# Side-chain substitutions in a minibinder against a PemK/MazF family toxin

The target is a type II toxin-antitoxin system PemK/MazF family toxin from Nitrososphaerota.

Target sequence: MVSKFDIFSRDIVIAVPDYTDQSEQKPRPLIIISKSLFHQNSGFFVCVGITTNQKPDPYLIPIKPQHVEDVELKEKSQVMCKRIVTVRSDKITKRIAKITPEFYAIIIKKIKDEILEL

Starting minibinder: MYEFANDVLMMADEAADIVKAGGGSGFSDEERKEVMALHKTTKTLYFQVMIAAADAEDEDEDDEDDDKYFTEENKAQFKALRAELEKVLKLLKQ

This is the structural model for those sequences.
């Protein structure tokens, strides 16, 4: 069991997203992009997905080996910046890795500049 | 296959936790580093397989079901890791 007090931005977790559609929901890898105070106050995390899909898409960011700590990423994977989901804290089962601050900044800038209306 | 992969990861986490706590009397520093490397290898495989499995579930299509995501190679790798982790955990817990 992983406590919400042990999960921070840049962590890669295994969790079940909080969806309302009819599809079956299985645990999946997600990158935490929300603030600790938000986690503590709401009991939720805001995350982005990860995929091996290599089709061209302006909202995918390739993950390079130097972008991830704690694992040796060998397969081509990408961050799905448009797949923004919430996760209840009790649906996180594992914290398995962490992305670097530099890569986190790239992801946040992409979301801020190209997805959000600011 | 989720359950099997999860069990193997739990074994790897346990072995790493024992080493981090200074356990495993009789293990050299090099042997402790090898346990940590085994943990990293297991986490790496688990991460890669879970990304592939999540892609498959998002498709909700079944032209090529679970086998694309849990290849025979991945299954063999998890089995080999489990066998090694069983041995390591037995030694760490002596």
């Amino acid at each position: 069991m992983v406590s919400k007090f042990d999960i921070f931005s840049r962590d890669i977790v295994i969790a079940v997203p909080d969806y309302t559609d009819q599809s079956e929901q299985k645990p999946r890898p997600l990158i935490i992009i929300s603030k600790s105070l938000f986690h503590q106050n709401s009991g939720f995390f805001v995350c982005v997905g990860i995929t091996t899909n290599q089709k061209p898409d302006p909202y995918l960011i390739p993950i390079k080996p130097q972008h991830v700590e704690d694992v040796e990423l060998k397969e081509k994977s990408q961050v799905m910046c448009k797949r923004i989901v919430t996760v209840r804290s009790d649906k996180i089962t594992k914290r398995i890795a962490k992305i670097t601050p530099e890569f986190y900044a790239i992801i946040i800038k992409k979301i801020k500049d190209e997805i959000l209306e600011l | 296959m989720y359950e099997f992969a999860n069990d193997v990861l739990m074994m790897a986490d346990e072995a790493a936790d024992i080493v981090k706590a200074g356990g495993g009397s009789g293990f050299s520093d090099e042997e402790r580093k090898e346990v940590m490397a085994l943990h990293k290898t297991t986490k790496t495989l688990y991460f890669q397989v879970m990304i592939a499995a999540a892609d498959a579930e998002d498709e909700d299509e079944d032209d090529e079901d679970d086998d694309k995501y849990f290849t025979e190679e991945n299954k063999a790798q998890f089995k080999a890791l489990r066998a090694e982790l069983e041995k390591v955990l037995k030694l760490l817990k002596q």

Nothing here was measured at the bench: all structures and effects on binding are computed predictions.

## 1. K40->R/D55->N

The variant K40->R/D55->N, in the binder's second helix, is predicted to be deleterious. R40 gains a hydrogen bond to the backbone of target D70 but gives up lysine's contact with E72. N55 keeps aspartate's hydrogen bonds to target T51 and T52, without its charge. Binder K43 also loses its bond to the target's I96 backbone. Neither substitution can be blamed separately, and the starting design stays.

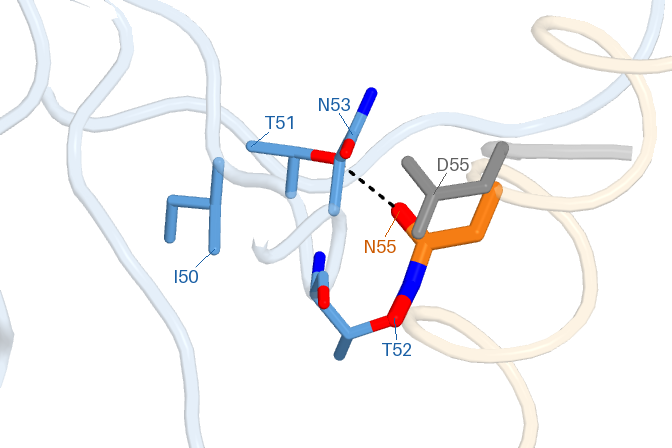
D55->N beside target I50, T51, T52 and N53, with the old side chain in gray, the new one in orange and target residues in blue. In every panel, a dashed line is a polar contact in that particular model; only those that persist from model to model count as bonds in the text.

## 2. E57->H

E57->H, late in the second helix, is predicted to be neutral. Histidine rests against target K26 just as glutamate does, suggesting that this contact needs no negative charge. The starting design is retained.

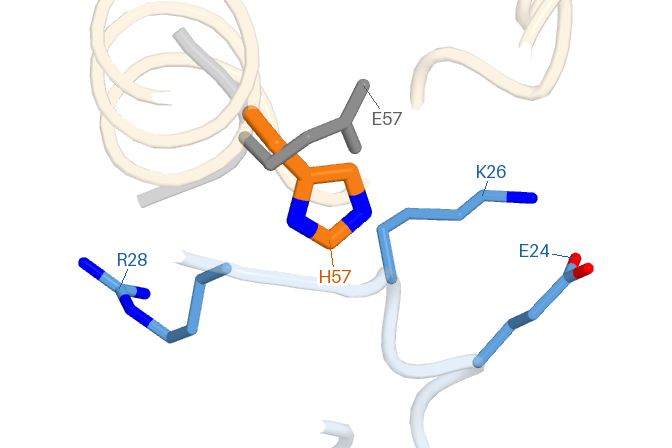
E57->H with target E24, K26 and R28.

## 3. M50->Y

The prediction for M50->Y is strongly deleterious. In the second helix, methionine lies across target I14, P27 and P29, whereas tyrosine reaches only I14 and P27. A flexible chain probably follows this nonpolar surface better than a rigid ring can. M50 stays.

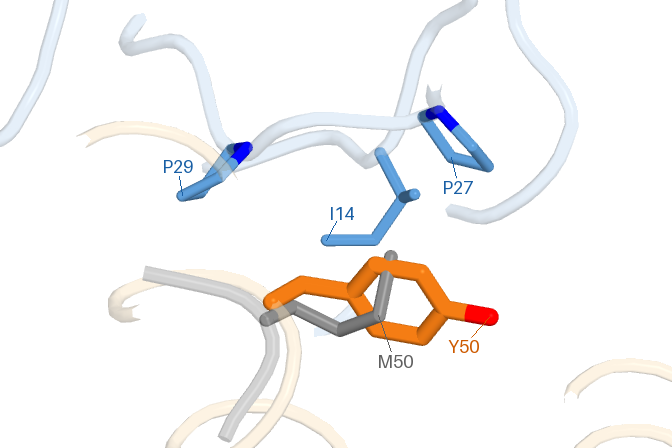
M50->Y with target I14, P27 and P29.

## 4. A54->N

A54->N is predicted to be strongly deleterious. Alanine sits against target R28, a helical turn beyond binder M50. Asparagine adds contact with target P29 and a hydrogen bond to the I50 backbone, but binder D58 loses its salt bridge to R28. The larger side chain may crowd this spot at a cost the new bond cannot repay, and it is dropped.

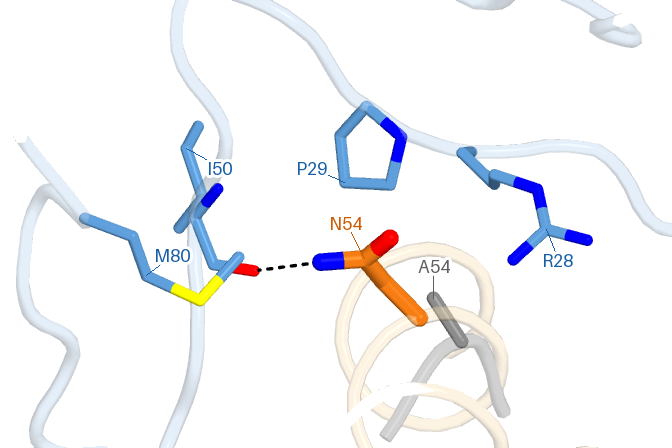
A54->N among target R28, P29, I50 and M80.

## 5. A54->S/D55->Q

Together, A54->S/D55->Q are predicted to be deleterious. Serine trades alanine's contact with target R28 for P29 and a hydrogen bond to the I50 backbone. Glutamine keeps the bonds to target T51 and T52 and extends to N53. Meanwhile, binder F47 and I51 both lose target P29. The added polar contacts may come at the expense of nonpolar packing, and the pair is discarded.

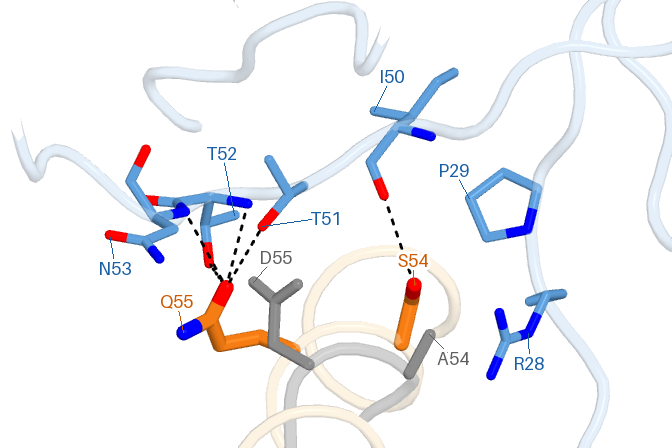
A54->S/D55->Q with target R28, P29, I50, T51, T52 and N53.

## 6. I51->S

I51->S is predicted to be strongly deleterious. From the second helix, isoleucine nestles against target P29, I50, T51 and T52. With serine, no reliable arrangement of the complex emerges, so there are no new contacts to compare. A small polar group presumably cannot fill the same space, and I51 remains.

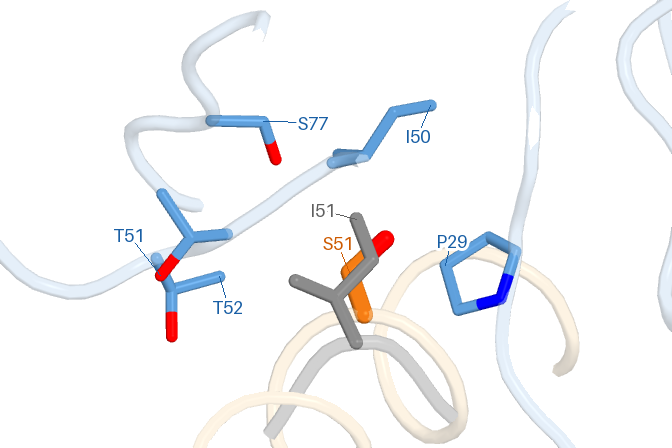
I51->S with target P29, I50, T51, T52 and S77.

## 7. F47->M/E57->H

The variant F47->M/E57->H is predicted to be beneficial. Phenylalanine, midway along the second helix, touches target I12, P29, I50, V71 and I96; methionine touches I12 and L73. H57 stays against target K26. Nearby, binder Y46 picks up target K94 and I96, and binder N6 reaches K94.

Since E57->H alone is neutral, methionine is the likelier source of the gain. It touches less itself, but its flexibility may let its neighbors settle more closely. Both substitutions carry forward in the best design so far.

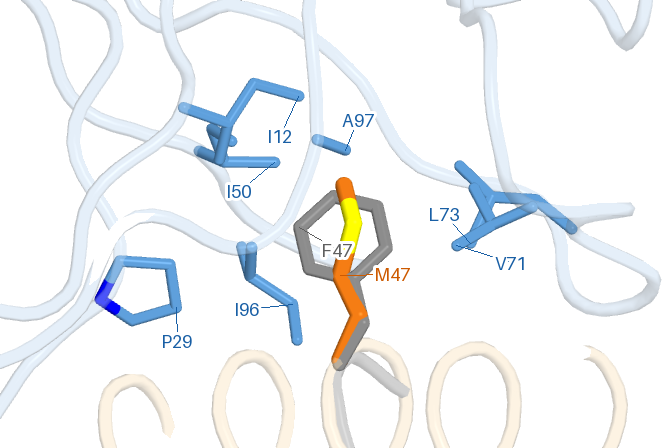
F47->M among target I12, P29, I50, V71, L73, I96 and A97.

## 8. Q48->M/A54->R

For Q48->M/A54->R, the predicted effect is strongly deleterious. In the best design so far, second-helix Q48 lies against target L73 and E75 and hydrogen-bonds to the backbone of K74 and E75, while A54 meets R28. The variant has no dependable modelled complex and is set aside. Methionine cannot replace the amide's bonds, and arginine brings bulk and positive charge toward target R28; either could be responsible.

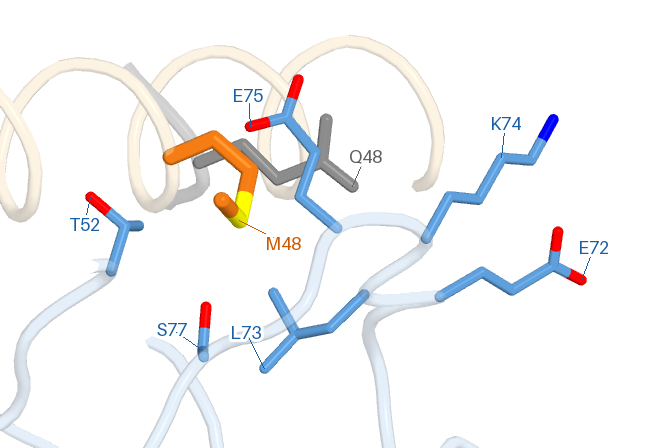
Q48->M with target T52, E72, L73, K74, E75 and S77.

## 9. T44->K

T44->K is predicted to be strongly deleterious. This second-helix threonine touches target E72 and hydrogen-bonds to its backbone. Lysine might seem a natural partner for glutamate, yet it leaves the binder's placement uncertain. The site probably needs a short side chain that meets the backbone, so T44 is kept.

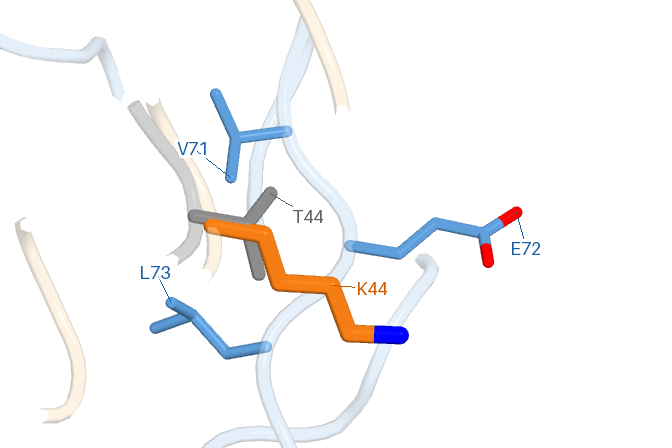
T44->K beside target V71, E72 and L73.

## 10. Q48->N/D66->G

Combining Q48->N/D66->G is predicted to be deleterious. The shorter amide bonds to the backbone of target E72 and K74 but no longer reaches E75. In the binder's loop, glycine removes D66's salt bridge with target K26, and binder Y2 loses K26 too. Either loss could matter, and neither substitution is adopted.

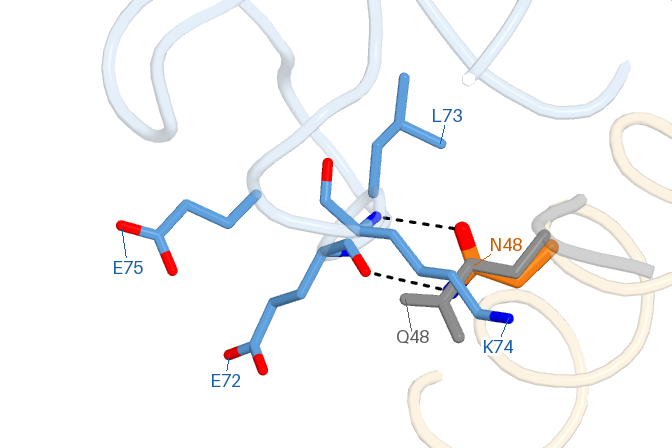
Q48->N with target E72, L73, K74 and E75.

## 11. I51->M

I51->M is predicted to be strongly deleterious. Methionine still meets target P29, I50 and T51, but not T52, and binder Q48 loses both its contact with target L73 and its bond to the K74 backbone. Given the serine result as well, this position seems to need isoleucine's branched shape along with its nonpolar bulk. Isoleucine stays.

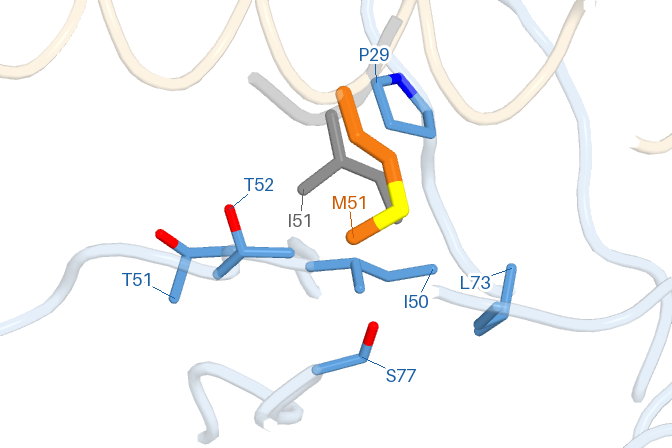
I51->M with target P29, I50, T51, T52, L73 and S77.

## 12. E61->D

In the binder's loop, E61->D is predicted to be deleterious. Glutamate only grazes target S23, and aspartate has no lasting partner. Binder Y2 loses target P27, but these small changes do not clearly explain the result. E61 is retained.

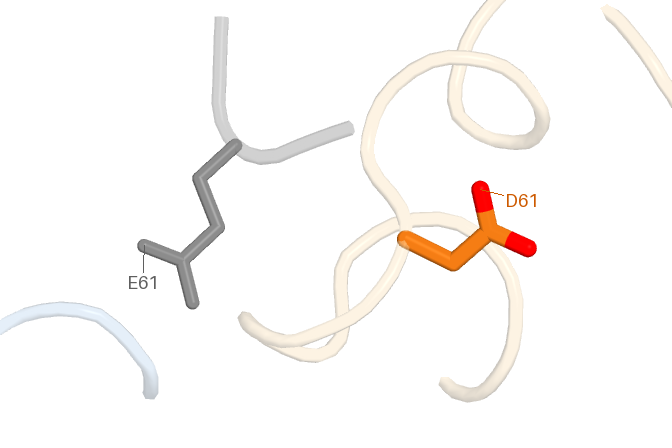
E61->D, with the old binder laid onto the new pose and no target residue near enough to draw.

## 13. D55->K

Reversing a charge with D55->K is predicted to be strongly deleterious. Aspartate's hydrogen bonds to target T51 and T52 disappear, and lysine merely brushes K26 and R28, both positive themselves. The milder variants containing asparagine or glutamine keep those bonds, suggesting that a hydrogen-bond acceptor matters here. D55 remains.

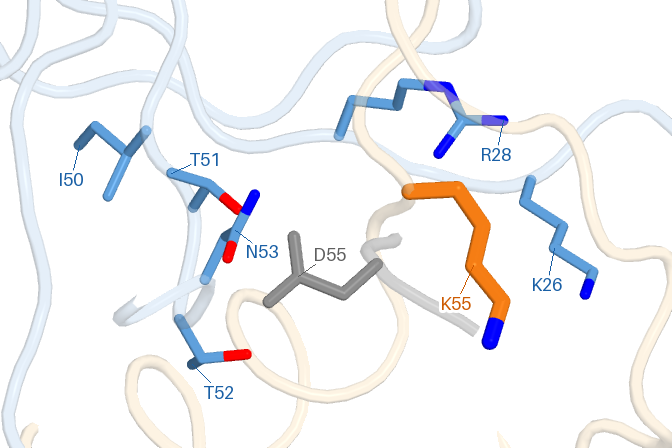
D55->K with target K26, R28, I50, T51, T52 and N53.

## 14. K43->V

A deleterious effect is predicted for K43->V in the second helix. Lysine lies along target V71 and I96 and hydrogen-bonds to the I96 backbone; valine keeps only V71. Farther away, binder D58 loses its salt bridge to target R83. Lysine's reach and terminal amine both appear useful, and it stays.

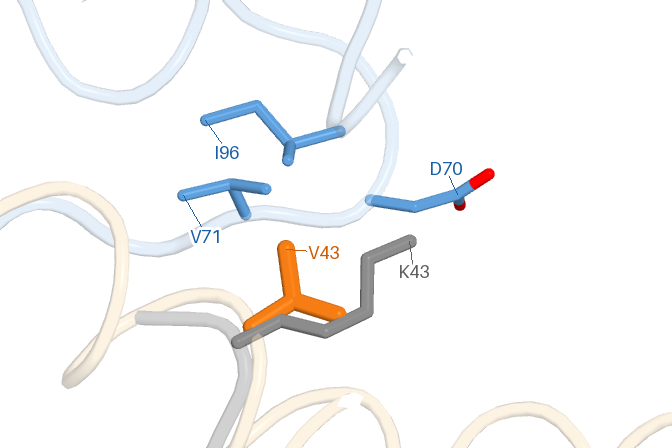
K43->V beside target D70, V71 and I96.

## 15. K40->H/K43->T

The pair K40->H/K43->T is predicted to be strongly deleterious. Both new side chains touch only target V71. Position 40 loses target D70 and a salt bridge with E72, while position 43 again loses I96. Removing long, positive side chains beside this acidic target loop plausibly costs both packing and attraction, though the shares cannot be separated. Both lysines are kept.

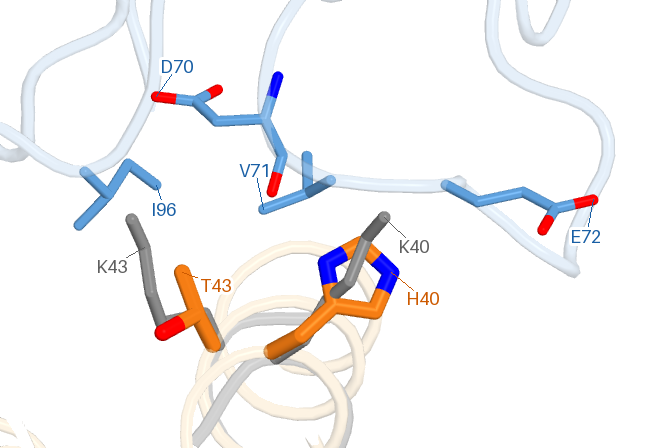
K40->H/K43->T with target D70, V71, E72 and I96.

## 16. K68->D

K68->D, in the binder's loop, is predicted to be deleterious. Neither residue contacts the target consistently. Elsewhere, binder K43 gains a salt bridge to target D70, while K40 loses its bridge to E72 and Y2 leaves K26. The contacts offer no direct explanation, and the substitution is not kept.

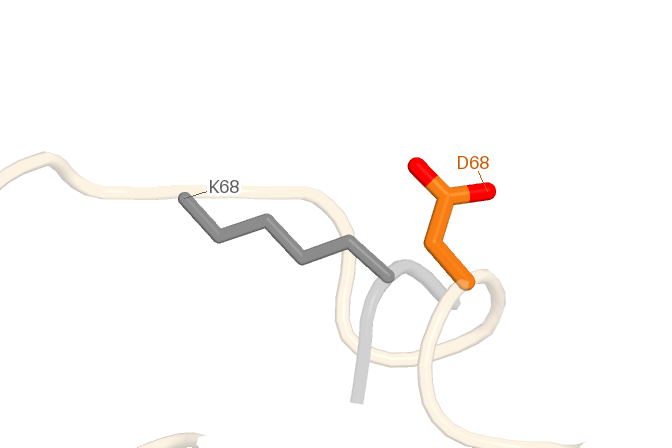
K68->D, with no target residue close enough to draw.

## 17. N6->M

In the first helix, N6->M is predicted to be beneficial. Asparagine touches only target K94; methionine keeps that contact and reaches I14. Binder D13 regains a salt bridge with K94, although Y46 loses K94 and K43 no longer lies against target I96. The longer, nonpolar chain probably extends the hydrophobic patch that binder Y46 and M50 form over I14. M6 joins M47 and H57 in the best design so far.

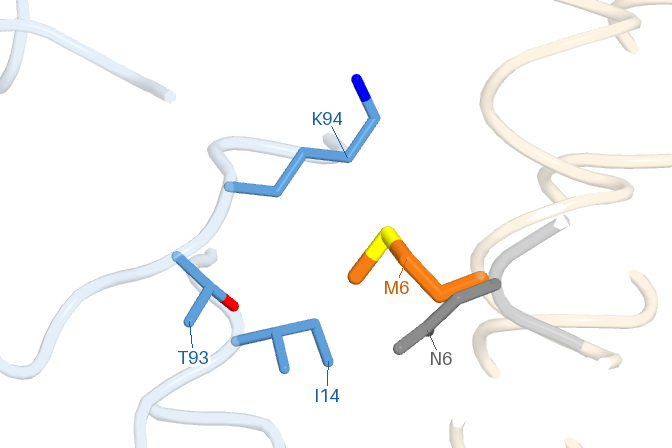
N6->M with target I14, T93 and K94.

## 18. I51->M/D66->E

I51->M/D66->E is predicted to be strongly deleterious. M51 touches target P29, I50 and T51, as isoleucine does here, but binder Q48 again loses target L73 and its bond to K74. E66 escapes aspartate's closeness to the like-charged target E24 but forfeits the K26 salt bridge. I51->M already fares badly alone, so this says little about D66->E. Neither is carried forward.

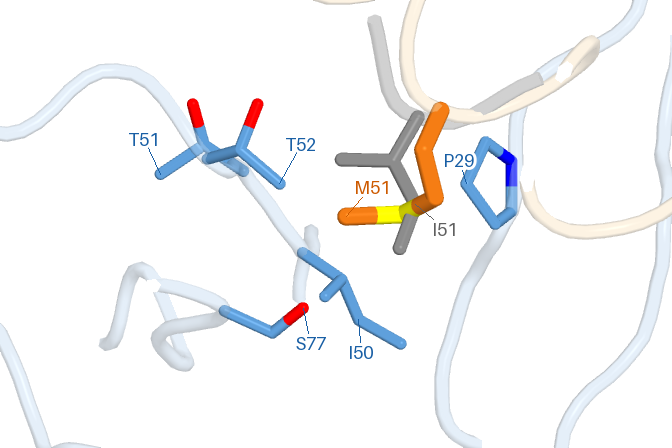
I51->M with target P29, I50, T51, T52 and S77.

## What the predictions favor

The best design overall carries N6->M/F47->M/E57->H. It is predicted to be a large improvement on the start, and its interface is modelled with confidence.

Final sequence: MYEFAMDVLMMADEAADIVKAGGGSGFSDEERKEVMALHKTTKTLYMQVMIAAADAHDEDEDDEDDDKYFTEENKAQFKALRAELEKVLKLLKQ

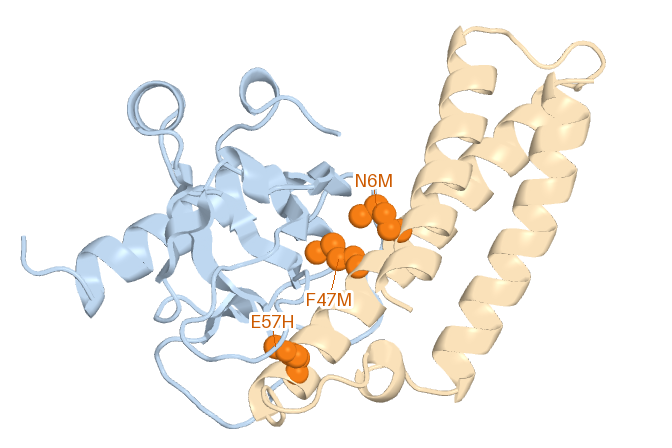
The final complex, with the target in pale blue, the binder in pale orange and side chains that differ from the start as orange spheres.

The binder's second helix carries most of the interface, and the predictions favor carefully shaped nonpolar side chains at its center. Flexible methionine suits position 47, against target I12, L73 and I96, and position 50, over I14, P27 and P29. Position 51 favors branched isoleucine against target P29, I50 and T51, and position 54 a small alanine beside R28. From the first helix, M6 joins binder Y46 in covering target I14.

Around this center, the predictions favor polar groups that reach the target's backbone: K43 to I96, T44 to E72, Q48 to K74, and D55 to T52, with further bonds from D55 to the target's T51 and T52 side chains. Binder K40 lies beside the acidic loop containing D70. Binder D13, D58 and D66 pair with target K94, R28/R83 and K26, respectively, though none is tested alone. Position 57 accepts glutamate or histidine.

The predictions disfavor tyrosine at 50, serine or methionine at 51, added bulk at 54, lysine at 44 or 55, and short replacements for K43. Even loop positions 61 and 68, with little or no target contact, are not free to change. Above all, an added hydrogen bond or contact is no assurance of better predicted binding when neighboring side chains lose their fit.